Engineer: A glutamate sits in a loop beside an edge of strand in our target, an S24 family peptidase from Vibrio tasmaniensis. How does the nanobody meet it?

Target: MHKQYLSMNFFPITVDASITNFESPALDYAESNISIDELLIDDPNSMFFVRVSGDSMQGLRIFESDILVVNRKRLPEHLSIVVANYNGAFVVKRLNRHIPALVSIDYFGRESVVPITEDDTLQIEGVVTSTIRALVPEGFRL

Starting nanobody: DVQLQESGGGLVQAGGSLRLSCAASGSLYNLLAVGWWRQAPGKEREFVARIFGGVLIKLADSVKGRFTISIDSAENTLALQMNRLKPEDTAVYYCFAKGITKYWGQGTQVTVSS

In silico complex, binder last:
């Protein structure tokens, strides 16, 4: 399985997002190379992307217009973030296997728990492994 | 579409055991429910056992303590272990799954002789 990759520099440093009581990084750049495909894609035959619509999962840092990286072959376990067809709608939710339920987590960290019942229809399409977000105003050009 | 294929049926004497397997074309853990129904001649299909949400097991009263349902995640197969079989367990056993729609296998005959 070979694809053409854009290989780019990776600098293994921690950037401090806090402005309180931080050290300036001592930058001894140990260069390495990385491709986004190698970072994010285990097996392209089992993986796909979807675009997020809506804001119900902001508590897990999933925002409108994010691109989700989804793996069809990964086992959806308790607390997995999944893309699923739920009663005819495609949703992204956290899976609770024990209730069982689909869980939304809002911006304030509040959970909305929707129990799954035998009258529902549900098919998990895959497990979300990453999200990709454009921080420029024009977003992604897809 | 989920395709389901049963195996493991056959003839067994009362008190014996059989293990049914169901192979699925997609991951069983991606589905709402997976299970087994059976149909004896001249009767309606009846519930035997199911796993709901990948973890919650329910068994029909008539098979509790004798049958065990499980998923083999490595082989992606649904299993029904049937112990202490009785002639009244004689039926065609169907693998069942529910996801977007309901999916049924072709069935496998289990015959329990006296």
């Amino acid at each position: 399985m070979h694809k053409q990759y854009l290989s780019m520099n990776f600098f293994p440093i921690t950037v401090d997002a806090s402005i309180t009581n931080f050290e300036s990084p001592a930058l001894d750049y140990a260069e390495s190379n990385i491709s986004i495909d190698e970072l994010l894609i285990d097996d392209p035959n089992s993986m796909f992307f979807v675009r997020v619509s809506g804001d119900s999962m902001q508590g897990l840092r999933i925002f409108e217009s994010d691109i989700l990286v989804v793996n069809r072959k990964r086992l959806p376990e308790h607390l997995s973030i999944v893309v699923a067809n739920y009663n005819g709608a495609f949703v992204v939710k956290r899976l609770n296997r024990h209730i069982p339920a689909l869980v939304s987590i809002d911006y304030f960290g509040r959970e909305s728990v929707v129990p799954i019942t035998e009258d529902d229809t549900l098919q998990i399409e895959g497990v979300v492994t990453s999200t990709i977000r454009a921080l420029v105003p024009e977003g992604f050009r897809l | 579409d989920v395709q389901l294929q049963e195996s493991g049926g056959g003839l067994v004497q009362a008190g014996g055991s059989l293990r049914l397997s169901c192979a699925a074309s997609g991951s069983l853990y991606n589905l709402l429910a997976v299970g087994w129904w059976r149909q004896a001649p001249g009767k309606e299909r009846e519930f035997v056992a199911r796993i709901f949400g990948g973890v919650l097991i329910k068994l029909a009263d008539s098979v509790k303590g004798r049958f065990t349902i499980s998923i083999d995640s490595a082989e992606n197969t649904l299993a029904l272990q049937m112990n202490r079989l009785k002639p009244e367990d004689t039926a065609v056993y169907y693998c069942f799954a529910k996801g977007i729609t309901k999916y049924w296998g072709q069935g496998t005959q289990v015959t329990v002789s006296s």

Analyst: Numbering each chain sequentially, that is target Glu118, which forms a salt bridge with binder Arg50. Binder CDR1 and CDR3 make backbone hydrogen bonds to target Leu122 and Ile124, while CDR2 lies near target Arg97 and Pro100. All structures and outcomes here are computed, and none is confirmed by experiment.

Engineer: What does L32F do in CDR1?

Analyst: Binder Leu32 rests against target Leu122 and bonds to its backbone. The substitution is heavily disfavored by the calculation. No reliable binding mode emerges, perhaps because the ring cannot fit.

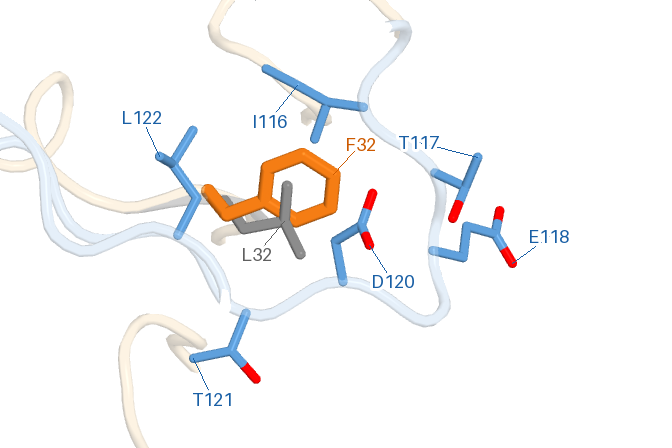
L32F near target Glu118 and Leu122, with the old side chain gray, the new one orange and target residues blue. Only one of the repeated predictions is pictured each time, with dashes for its possible hydrogen bonds; a bond that most other predictions lack is treated as absent in the text.

Engineer: And G54T+I100D?

Analyst: Binder Gly54 in CDR2 grazes target Arg97, and Ile100 in CDR3 contacts target Asn85 and Gln123. Predicted binding is weaker. Threonine reaches Arg97, while aspartate bonds to Gln123 through its backbone but loses Asn85. Either substitution could be responsible.

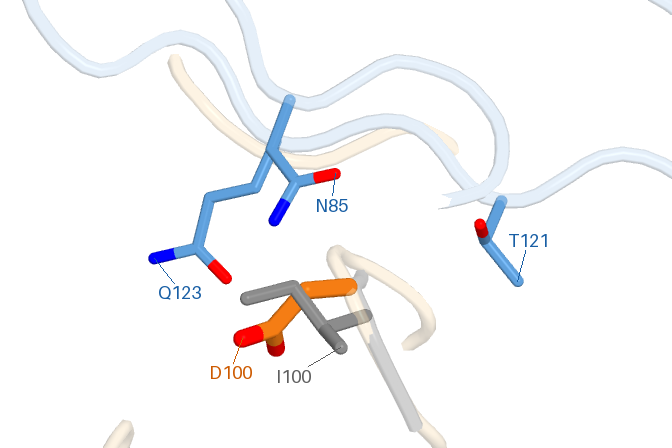
I100D beside target Asn85 and Gln123.

Engineer: What about N30L in CDR1?

Analyst: Binder Asn30 hydrogen-bonds to the backbone of target Ile124 through both its backbone and its side chain. The design comes out far behind in the prediction. Leucine adds contact with target Pro76 but cannot make the side-chain bond, suggesting that a polar group suits this strand edge.

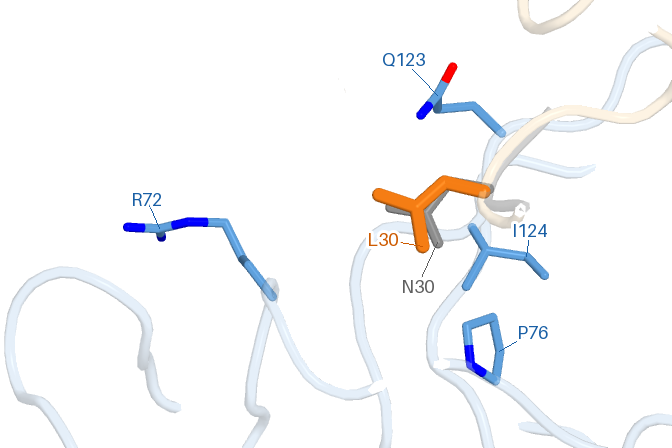
N30L near target Pro76 and Ile124.

Engineer: How does I100L fare?

Analyst: Binder Ile100 lies against target Asn85 and Gln123. The prediction is essentially unchanged, so the incumbent stays. Leucine touches the same pair, and the branching apparently matters little.

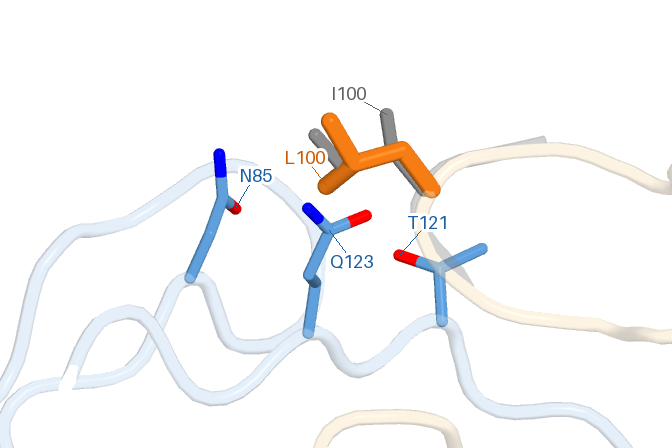
I100L with target Asn85 and Gln123.

Engineer: And L56V in CDR2?

Analyst: Binder Leu56 only brushes target His98, Ile99 and Pro100. The designs are about level by the score, and the incumbent remains. Valine's contacts are equally faint, which probably explains the tie.

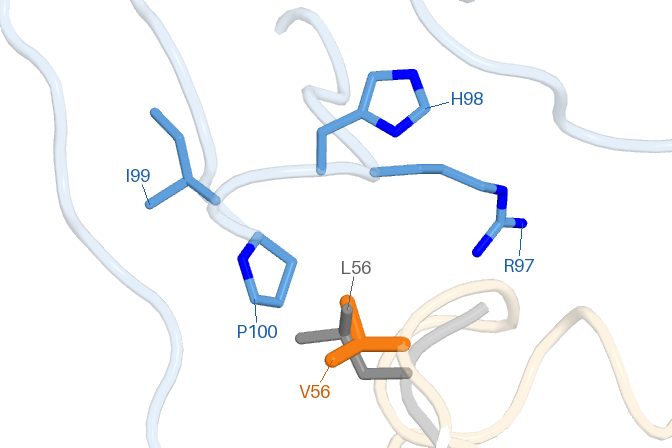
L56V near target His98 and Pro100.

Engineer: What happens with A33K+I100N?

Analyst: Binder Ala33 in CDR1 has no consistent partner, while Ile100 meets target Asn85 and Gln123. The pair is predicted to bind better and becomes the incumbent. Lysine forms a salt bridge with target Glu118, which binder Leu32 now also touches, and asparagine hydrogen-bonds to Gln123. Both suit their polar partners, but their contributions cannot be separated.

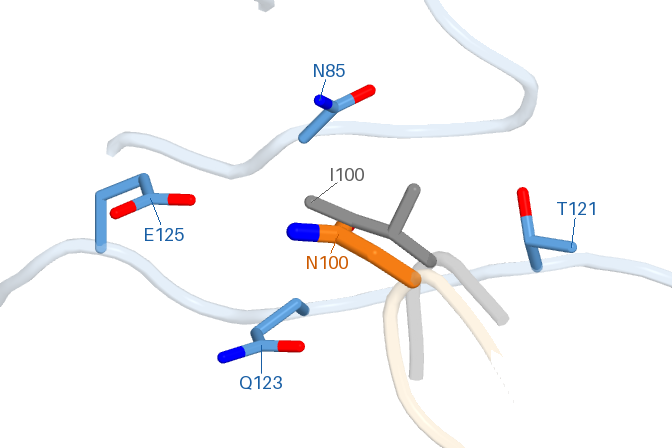
I100N among target Asn85, Thr121 and Gln123.

Engineer: On that background, what about L32S?

Analyst: Binder Leu32 nestles against target Glu118 and Leu122. Predicted binding is much weaker, with no dependable placement. Considering phenylalanine too, the position seems to need a medium-sized hydrophobic side chain.

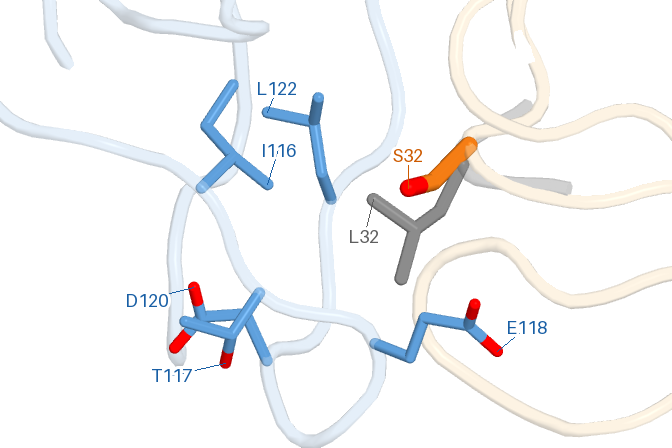
L32S, overlaid on the earlier design's pose, near target Glu118 and Leu122.

Engineer: And Y29W in CDR1?

Analyst: Binder Tyr29 leans on target Leu75 and Pro76, and its backbone bonds to target Arg97. Tryptophan is greatly inferior by the score. The complex becomes uncertain, possibly because the larger ring is crowded.

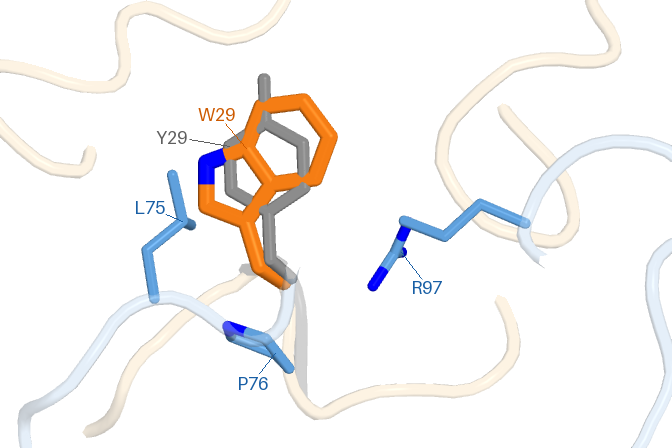
Y29W beside target Leu75, Pro76 and Arg97.

Engineer: What does L31A do?

Analyst: Binder Leu31 in CDR1 touches target Gln123. The calculation strongly disfavors alanine and finds no convincing pose. That contact also disappears with I100L and L56V at no evident cost, so leucine may instead be shaping the loop.

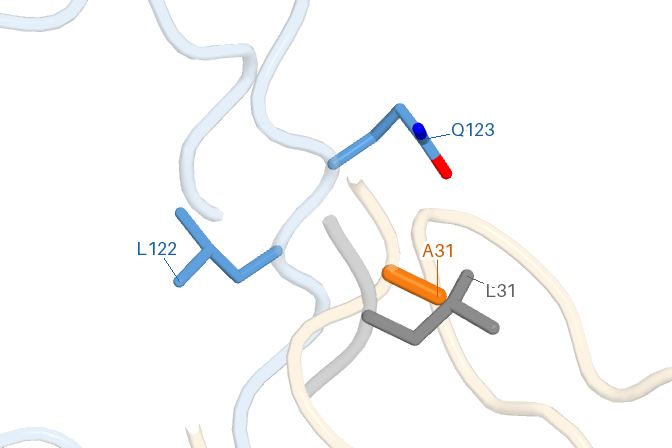
L31A near target Leu122 and Gln123.

Engineer: How about L56H?

Analyst: Binder Leu56 skims target His98, Ile99 and Pro100. Histidine comes out ahead in the prediction and joins the incumbent. It hydrogen-bonds to the backbone of target Arg97 and His98 and rests against His98 and Pro100. Those bonds, unavailable to leucine or valine side chains, plausibly explain the gain.

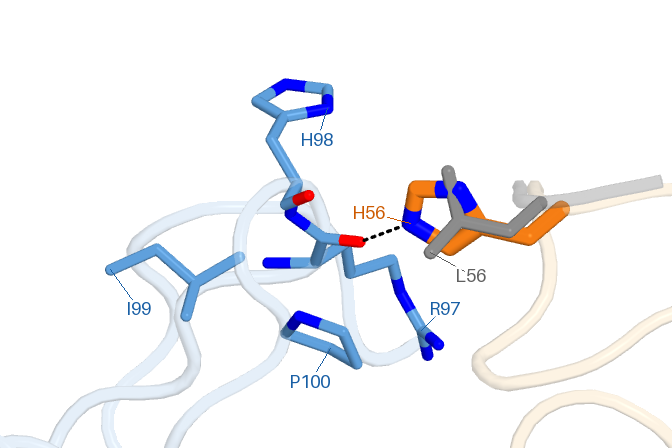
L56H alongside target Arg97, His98 and Pro100.

Engineer: And V55Y+H56L?

Analyst: In CDR2, binder Val55 contacts target Arg97, and His56 bonds to the backbone there. This design is predicted to bind worse. Tyrosine still meets Arg97, but leucine gives up the hydrogen bonds. That reversal could account for the decline, leaving tyrosine's effect unclear.

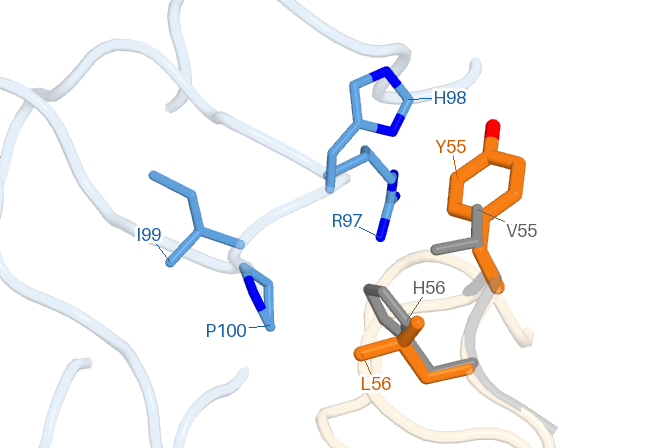
V55Y+H56L near target Arg97, His98 and Pro100.

Engineer: What follows from L31P+G99L?

Analyst: Binder Leu31 meets target Gln123, and Gly99 in CDR3 makes a backbone bond with target Leu122. The pair falls far behind in the prediction, without a credible pose. Proline could distort CDR1, or the added bulk could obstruct CDR3.

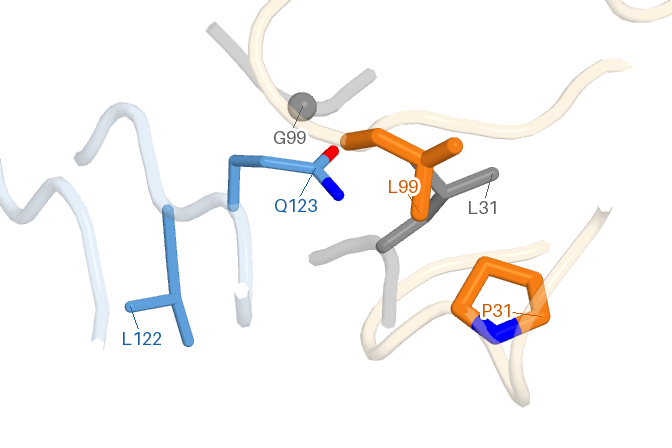
L31P+G99L by target Leu122 and Gln123.

Engineer: And K33R?

Analyst: Binder Lys33 pairs with the charge of target Glu118. Arginine is inferior by the score. It keeps the salt bridge and adds both packing and a bond to that residue's backbone, so the contacts do not explain the outcome.

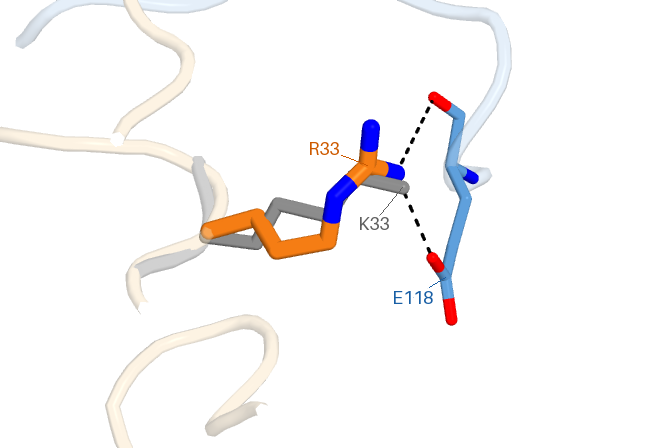
K33R with target Glu118.

Engineer: What about G53L in CDR2?

Analyst: Binder Gly53 offers a backbone hydrogen bond to target Arg97. Leucine is favored by the calculation and is carried forward. It keeps that bond and settles against target Pro100 and Ile116, probably covering spare hydrophobic surface. Binder Val55 also gains contact with target His98.

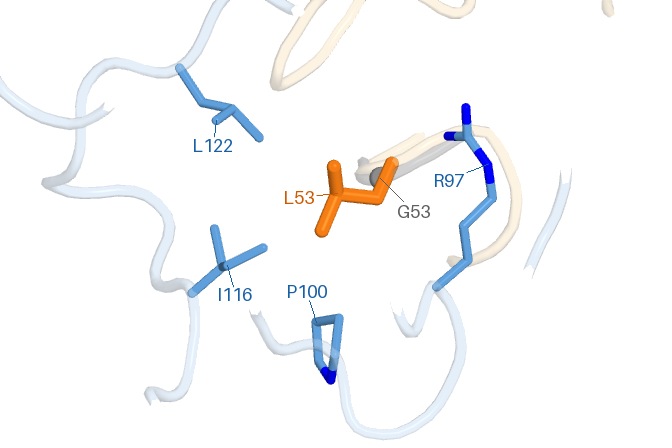
G53L near target Arg97, Pro100 and Ile116.

Engineer: How does K98F in CDR3 compare?

Analyst: Binder Lys98 hydrogen-bonds to the backbone of target Glu118 and Asp120. Predicted binding is weaker with phenylalanine. The ring touches target Thr121 instead, and binder Asn100 loses its contact with target Asn85. This acidic loop seems to prefer a positively charged donor.

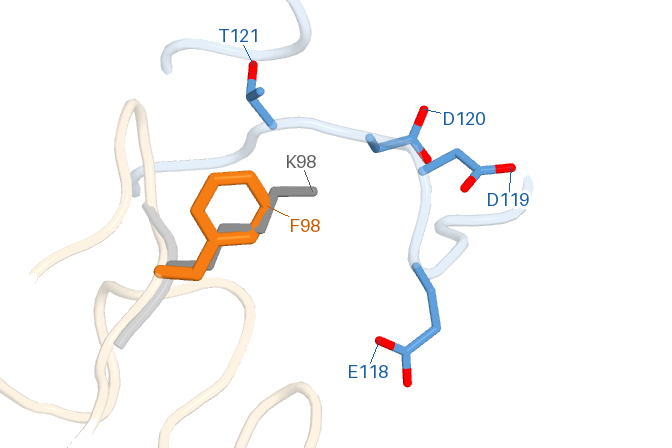
K98F beside target Glu118, Asp120 and Thr121.

Engineer: And L53T+G99I?

Analyst: Binder Leu53 covers target Pro100 and Ile116 and bonds to Arg97, while Gly99 pairs with the backbone of target Leu122. The design is predicted to bind far worse. Threonine adds a bond to Arg97 but loses Ile116, and isoleucine trades the backbone pairing for contact with target Gln123. Either loss may matter.

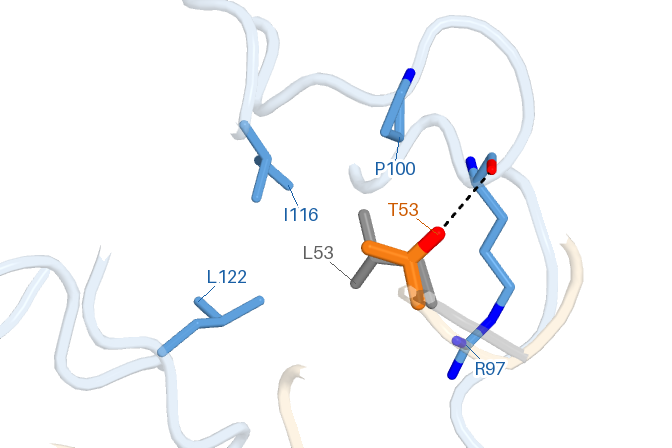
L53T near target Arg97, Pro100 and Ile116.

Engineer: What does L31G+F52Q do?

Analyst: Binder Leu31 contacts target Gln123, and Phe52 in CDR2 spans target Pro100, Ile116, Thr117 and Glu118. The pair is sharply disfavored by the calculation. The nanobody shifts, and both new residues make only glancing contact. Since L31A alone is damaging, the ring's separate importance remains uncertain.

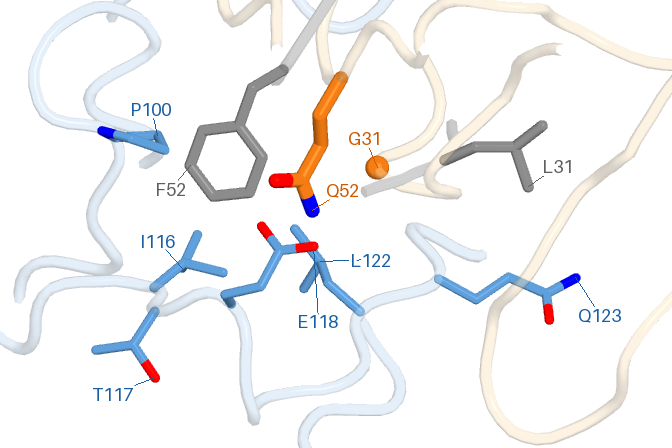
L31G+F52Q near target Pro100, Ile116, Glu118 and Gln123.

Engineer: Which design is best overall?

Analyst: The one carrying A33K+G53L+L56H+I100N, which is predicted to bind far better than the start and has a confidently modelled interface.

Its sequence: DVQLQESGGGLVQAGGSLRLSCAASGSLYNLLKVGWWRQAPGKEREFVARIFLGVHIKLADSVKGRFTISIDSAENTLALQMNRLKPEDTAVYYCFAKGNTKYWGQGTQVTVSS

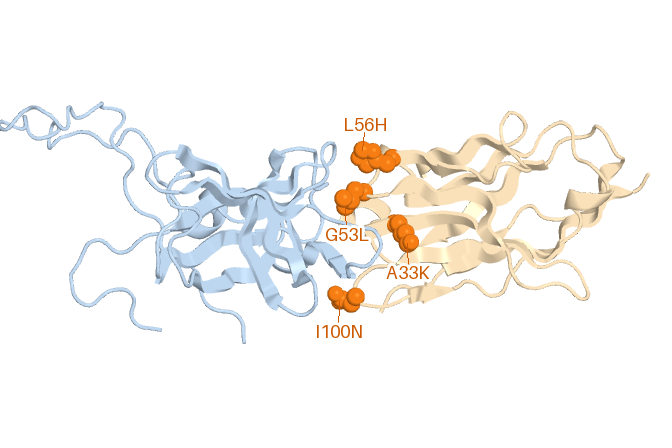
The final complex, with the target pale blue, the binder pale orange and the changed side chains as orange spheres.

Engineer: So what does this target want from a binder?

Analyst: The predictions favor backbone pairing with target Leu122 and Ile124 through binder Leu32, Gly99 and Asn30, with Tyr29 and Leu31 preserved alongside. Around target Glu118, they favor the positive charges of binder Lys33, Arg50 and Lys98. Target Pro100 and Ile116 suit hydrophobic cover from binder Phe52 and Leu53, while the backbone of target Arg97 and His98 suits a hydrogen-bonding side chain like binder His56. Binder Asn100 complements target Gln123, though its benefit is seen only together with Lys33.

On the binder, the predictions argue against resizing residues 29, 31 or 32, making 30 or 98 hydrophobic, or putting arginine at 33. Bulk at 99 also looks risky, although it appears only in paired substitutions.